A phenylalanine on one helix of a nucleotidyltransferase from Rathayibacter iranicus offered a broad, greasy ring for a binder to lean on. Nearby lay an arginine, a valine-rich strand carrying an aspartate, and a loop with asparagine and threonine. The binder was a helical minibinder of 74 residues.

Target sequence: MLDRLLRAARLRPSIALEYLADDIRRLAHDHGLTDVRVFGSSARGTDDERSDVDLLVVAEPAVDFLRLAAFRARAEEILGFPVDVVVDVDGNDTVSGIRREAIPL

Starting binder: MSPYDRIFEIVAERAKLGSVRLVELAGEAYELLRSRYSPDEAMRRAEAVIVEAAEEPDMASRRRLIERWVERNR

Structure prediction before any mutation:
């Protein structure tokens, strides 16, 4: 059973996220990040084995790039797919489309 | 303030929408430029790369542009 789950999680990011969401949320919290959401192909269910994982996060109390970069790198190790991270900033209209698309992790 | 903090600011100002990966790629460009240029000049040239990337319509294209720049200058 574990071996089948590990193979299924490598099929595409959305499957890996299904099984590892708690680990990613915990990792985010450890890096000062909250409100972790998914957007892009993983959120739409159109992802495949070549897709990136796109995460939207809130940084508290402030943006710290080194912590964000460490989170991204570690999340990639955990999930097994490329990860990118966008910070949700109040009043930023270019983020609003992502915010509307994003779903809770 | 670290170079990456400044690059993060430049991406936010010039690209309007950025990501951690875009900042990392721009930082790599800066580091390559530092082998030839002073910190101030390397930063100005890295900003020019960010500005060029920001003309691309989506995040994937922006990342690819800087990735190709880095590859050419490695």
């Amino acid at each position: 059973m574990l071996d089948r789950l590990l193979r299924a999680a490598r099929l595409r990011p959305s499957i890996a996220l299904e099984y590892l969401a708690d680990d990613i949320r915990r990792l985010a919290h450890d890096h000062g990040l909250t409100d972790v959401r998914v957007f892009g192909s993983s959120a739409r269910g159109t992802d495949d084995e070549r897709s990136d994982v796109d995460l939207l996060v809130v940084a508290e109390p402030a943006v710290d790039f080194l912590r964000l970069a460490a989170f991204r790198a570690r999340a990639e190790e955990i999930l097994g797919f490329p990860v990118d991270v966008v910070v949700d900033v109040d009043g930023n209209d270019t983020v609003s489309g992502i915010r509307r698309e994003a779903i809770p992790l | 303030m670290s170079p990456y903090d400044r690059i993060f600011e430049i991406v936010a100002e010039r690209a309007k929408l950025g990501s951690v990966r875009l900042v990392e790629l721009a930082g790599e460009a800066y580091e390559l430029l530092r082998s030839r240029y002073s910190p101030d000049e390397a930063m100005r040239r890295a900003e020019a790369v960010i500005v060029e990337a920001a003309e691309e319509p989506d995040m994937a294209s922006r990342r690819r542009l800087i990735e190709r720049w880095v590859e050419r200058n490695r």

All structures and binding changes here were computed, and none was measured. Each trial made substitutions in the parent, the best design up to that point.

Trial 1 was L17R+R63L. The binder's loop residue L17 had packed on target I98, while R63, in helix 4, formed salt bridges with target D52 and D84. With the parent as the baseline, the pair lowered predicted affinity. R17 kept I98 and added target F39 and V86, but L63 made no lasting contact. Removing a positive charge beside those aspartates probably outweighed the new packing.

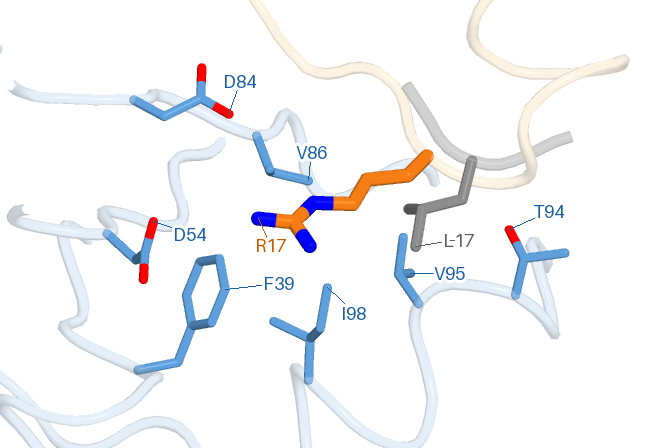
L17R near target F39, V86 and I98, with the old side chain gray, the new one orange and target residues blue. Here and below, any dashes link polar atoms that lie close in one sampled model; the text goes by what most predictions agree on, which may be fewer bonds.

Trial 2, L17T+S19K, changed the same leucine and a loop serine that hydrogen-bonded to target D84. The binder bearing both was predicted to stick far worse than the parent. No reliable pose emerged. Lysine might complement aspartate in charge, but it may have been too long to replace serine's close-range bond.

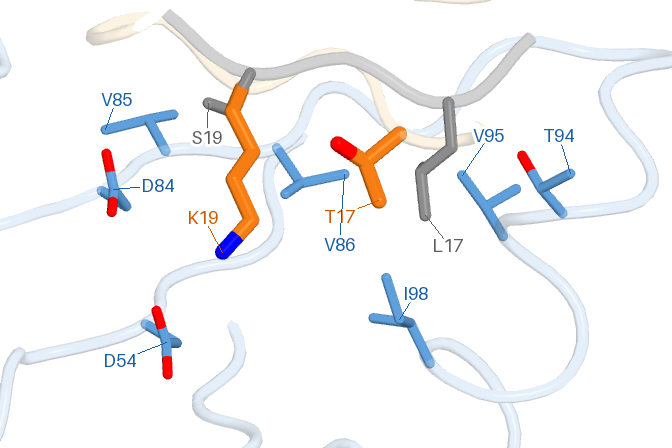
L17T and S19K near target D84, V86 and I98.

Trial 3, R21G+E24M, altered helix 2. R21 had packed on target D84 and the like-charged R72, while E24 packed on target F65 and R72 and formed a salt bridge with the latter. The variant performed worse than the parent in the model. G21 kept only a backbone bond to D84, and M24 touched only F65. Any relief of charge repulsion apparently failed to repay the lost packing and salt bridge.

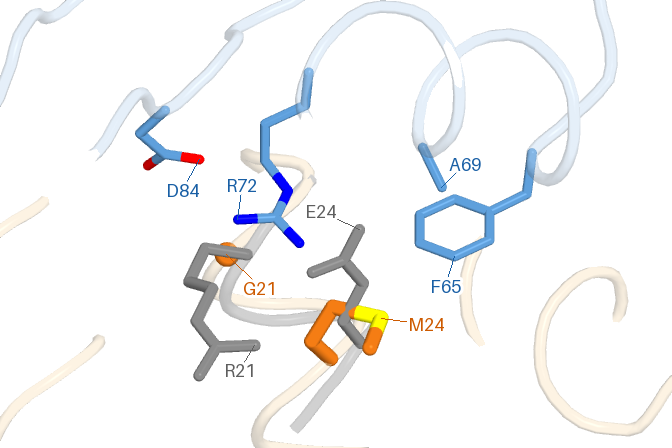
R21G and E24M near target F65, R72 and D84.

Trial 4, F8A+R21L, replaced that arginine and a helix 1 phenylalanine resting on target V63. Predicted affinity fell sharply below the parent's. L21 preserved the packing on R72 and D84, but A8 lost touch with the target, and binder R63 lost its bridge to D84. The missing ring was a plausible cause, though not an isolated one.

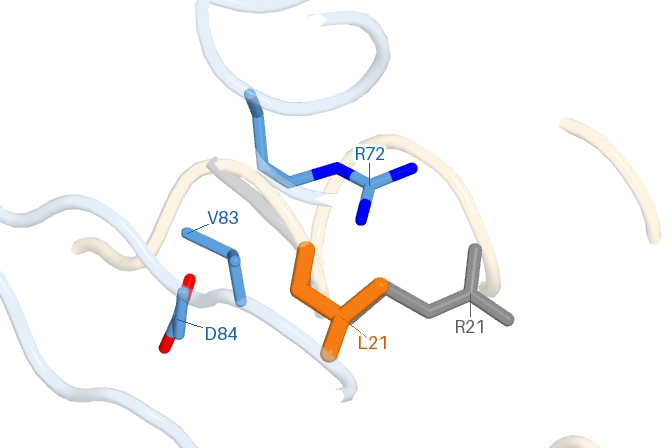
R21L near target R72, V83 and D84.

Trial 5 paired V20A+E24L. Besides E24, this changed the helix 2 valine nestled among target F65, L68, A69, R72 and V85. This binder was expected to stick much less well than the parent. A20 kept the backbone bond to V85 but none of the packing, and L24 touched F65 and R72 without a salt bridge. Alanine probably left the hydrophobic pocket underfilled.

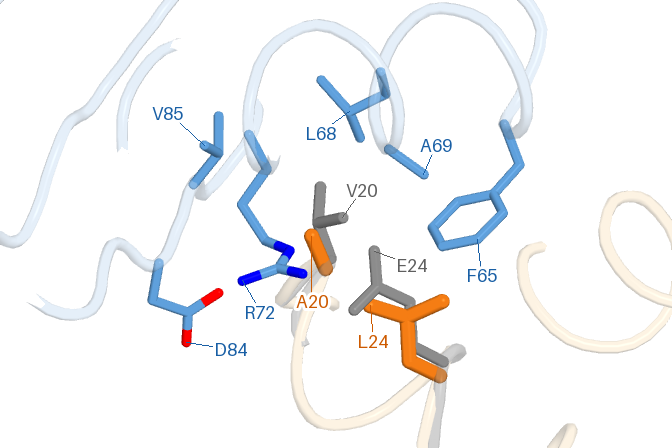
V20A and E24L near target F65, L68, A69, R72 and V85.

Trial 6, A12V+L25I, changed residues in helices 1 and 2 that had no steady target contact. The variant performed better in the prediction and became the parent. V12 reached target V89, while I25 stayed off the interface. Binder F8 also gained target V87, and binder D5 bonded to the backbone of F65. The larger valine may have extended the hydrophobic contact along the strand's end.

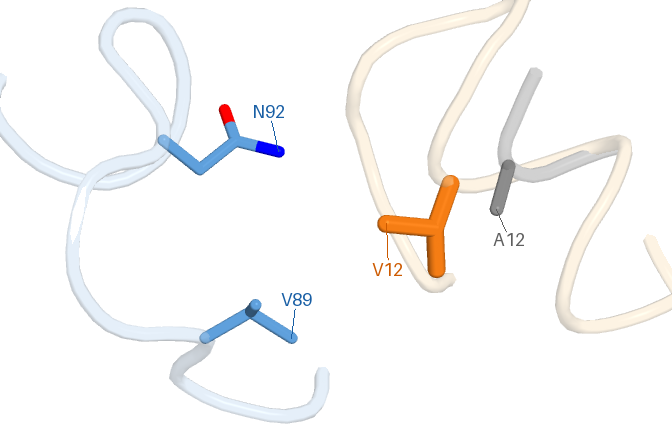
A12V near target V89 and N92.

Trial 7, I7L+S38G, involved a helix 1 residue and a loop residue, neither in regular contact with the target. The pair raised predicted affinity over the parent and was carried forward. Neither new residue engaged the target, so the contacts did not explain the gain.

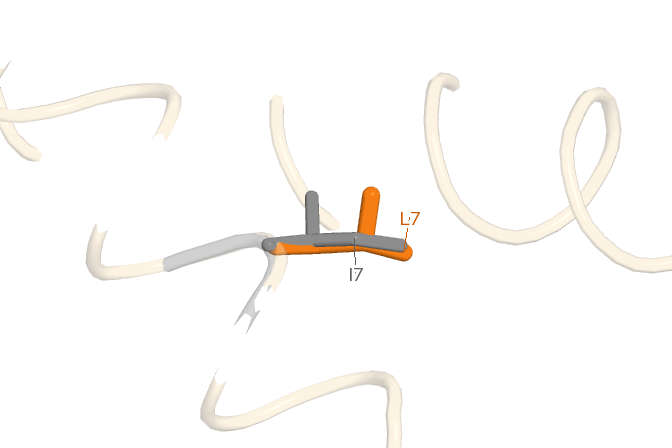
I7L, with no target residue close enough to be drawn.

Trial 8 was F8H+E24G. F8 now lay on target F65 and V87, and E24 still paired with R72. The resulting binder was modelled as sticking far worse than the parent. H8 touched V63 and F65 but not V87, G24 only grazed F65, and binder G18 lost its backbone bond to V87. Histidine is more polar than phenylalanine, and glycine both removes the charge and tends to loosen helices, so either could have hurt.

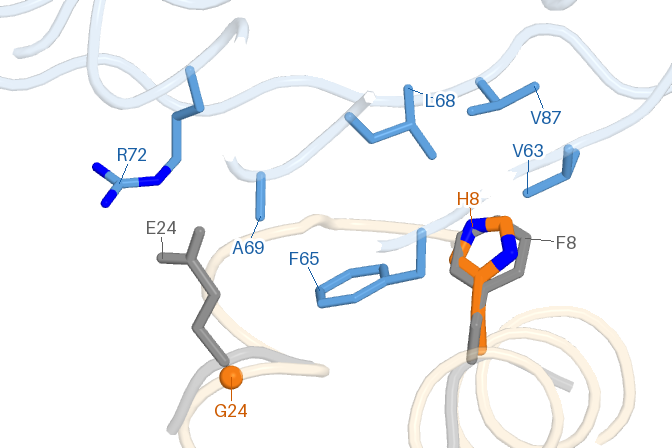
F8H and E24G near target V63, F65, R72 and V87.

Trial 9, Y4R+A15G, replaced a helix 1 tyrosine packed on target F65 and a loop alanine without a stable contact. The variant outperformed the parent computationally and took its place. R4 still lay against F65, and the backbone of G15 hydrogen-bonded to target T94. Binder L17 left I98, while M59 in helix 4 settled onto target F39, D54 and V86. Glycine's flexibility may have let the loop reseat, though the credit could not be divided.

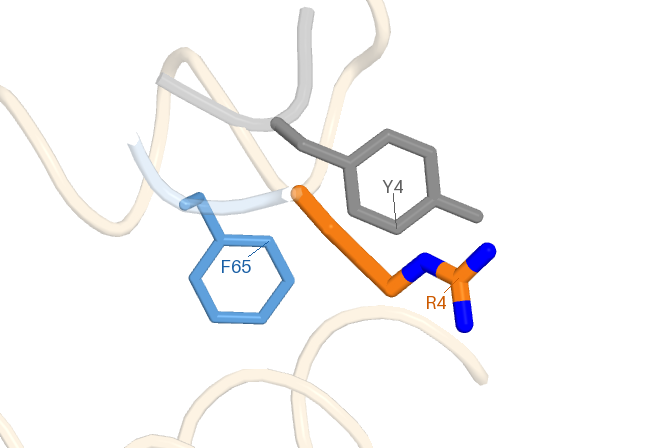
Y4R beside target F65.

Trial 10, R4Y+F8A, changed R4, lying on target F65, and F8, now covering target F65, L68 and V87. The pair greatly lowered predicted affinity relative to the parent. The model found no dependable pose. Since earlier parents had accommodated Y4, suspicion fell mainly on the loss of the F8 ring.

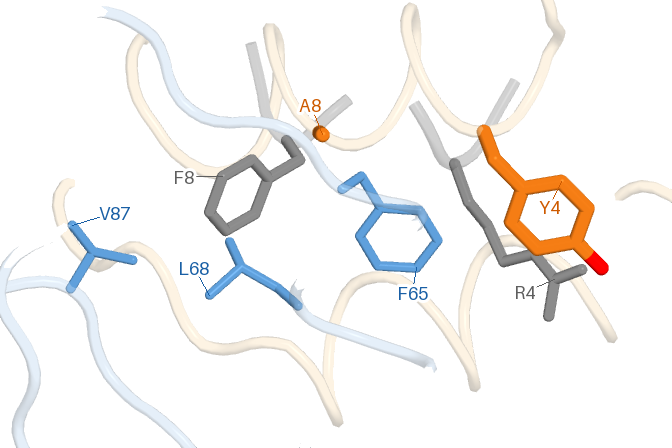
R4Y and F8A near target F65, L68 and V87.

Trial 11, G15Q+L22R, replaced the glycine bonded to target T94 and a helix 2 leucine outside the interface. This binder was predicted to stick far less well than the parent. Its placement was uncertain. Glutamine may have restricted the loop's backbone, or arginine may have disturbed the binder's own packing.

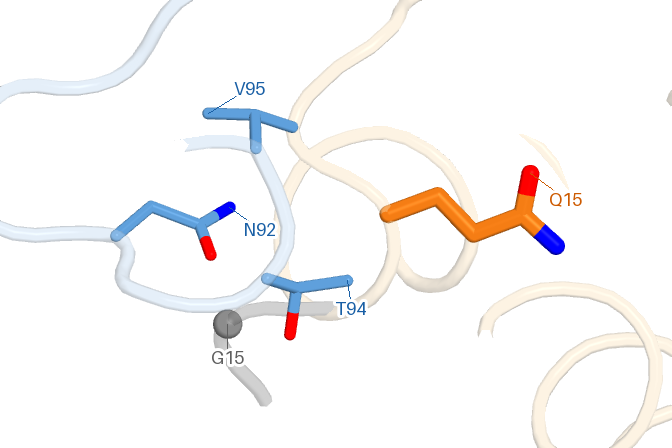
G15Q near target N92, T94 and V95, with the variant laid onto the parent's pose.

Trial 12, F8A+M59Y, changed F8 on its hydrophobic patch and the methionine lying across target F39, D54 and V86. The variant performed far worse than the parent in the model. It yielded no trustworthy pose. Because F8A had accompanied large losses before, this said little about tyrosine at 59.

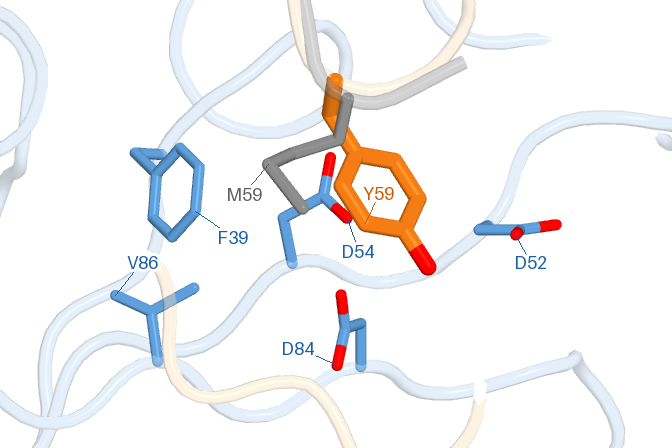
M59Y near target F39, D54 and V86, with the variant laid onto the parent's pose.

Trial 13, F8I+V12Y, altered F8 again, along with a valine that by now only brushed target V89. Computed affinity dropped well below the parent's. I8 held F65 but missed L68 and V87, Y12 found no steady partner, and the binder loop lost its bonds to target N92 and T94. Hydrophobicity alone seemed insufficient at 8, although the bulky tyrosine may also have displaced the loop.

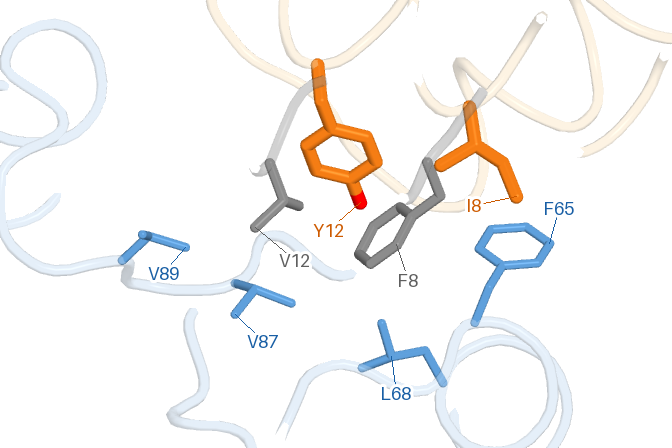
F8I and V12Y near target F65, L68, V87 and V89.

Trial 14, S19P+E24D, changed the binder's polar partners for target D84 and R72. The binder bearing them was expected to stick far worse than the parent. No convincing pose was obtained. Proline lacks serine's hydroxyl and constrains the backbone, while aspartate keeps the charge but may have been too short to reach R72.

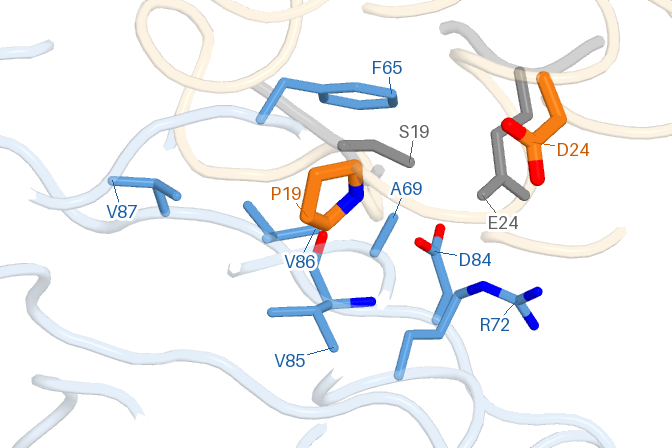
S19P and E24D near target F65, R72 and D84, with the variant laid onto the parent's pose.

Trial 15, R4L+E24L, replaced two charged residues flanking target F65, one of them bridged to R72. The variant's predicted performance was far below the parent's. Both leucines packed on F65, but the R72 salt bridge disappeared and binder M59 left its patch. Extra grease around the ring apparently could not replace the charge pair.

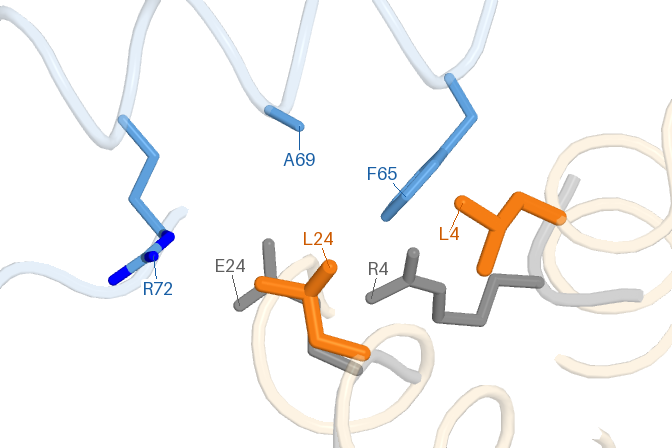
R4L and E24L near target F65, A69 and R72.

Trial 16 was L17F+G18Y, in the binder loop. L17 had packed on target V86, and G18 shared a backbone hydrogen bond with target V87. The pair strongly reduced predicted affinity from the parent's level. Y18 kept that bond and reached V89, but F17 lost contact, as did binder M59. The rings may have been too bulky for a loop running so close to the strand.

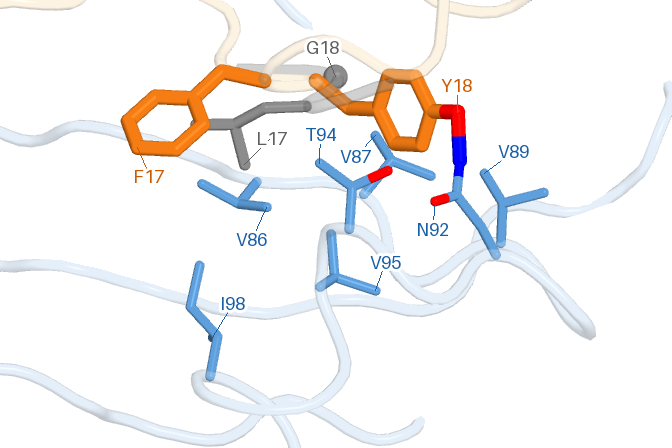
L17F and G18Y near target V86, V87 and V89.

Trial 17, R4E+V20F, changed R4 beside target F65 and V20 in its pocket. This binder was modelled as sticking far worse than the parent. It could not be placed with confidence. Phenylalanine probably overfilled the space that alanine had underfilled, though the charge reversal at 4 may have contributed.

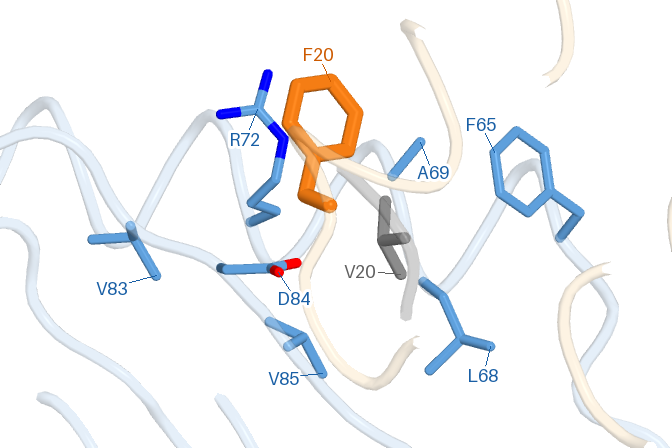
V20F near target F65, L68, A69, R72 and V85, with the variant laid onto the parent's pose.

The best design came from trial 9 and carried Y4R+I7L+A12V+A15G+L25I+S38G. It was predicted to bind far better than the starting binder, with a confidently modelled interface.

Final binder: MSPRDRLFEIVVERGKLGSVRLVEIAGEAYELLRSRYGPDEAMRRAEAVIVEAAEEPDMASRRRLIERWVERNR

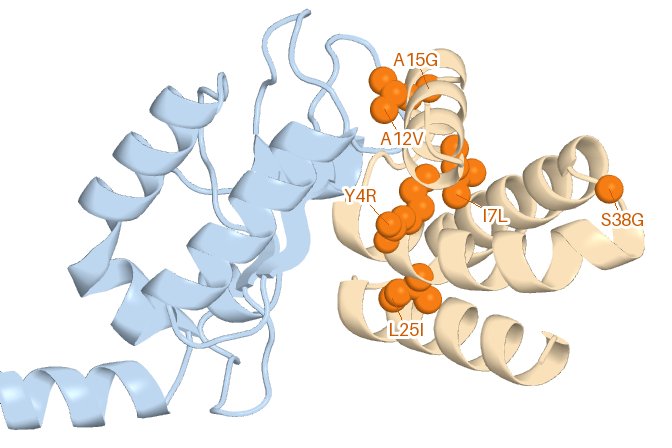
The final complex, with the target pale blue, the binder pale orange and side chains that differ from the start as orange spheres.

Because substitutions came in pairs, the lessons for single positions remained inferences. The predictions favored surrounding target F65, with a phenylalanine at binder position 8 that also covered L68 and V87, and a valine at 20 fitted between the target's helix and strand. They favored glutamate at 24 for target R72, serine at 19 for D84, and arginine at 63 for D52.

Along the strand, the preferred binder had a slim loop, with G15 and K16 making backbone bonds to target T94 and N92, and G18 and V20 to V87 and V85. Its L17 and M59 covered target V86, while R4 lay against F65. The changes to avoid, as far as the predictions showed, were replacing F8, resizing V20, removing or shortening the E24 side chain, and crowding the loop with large residues.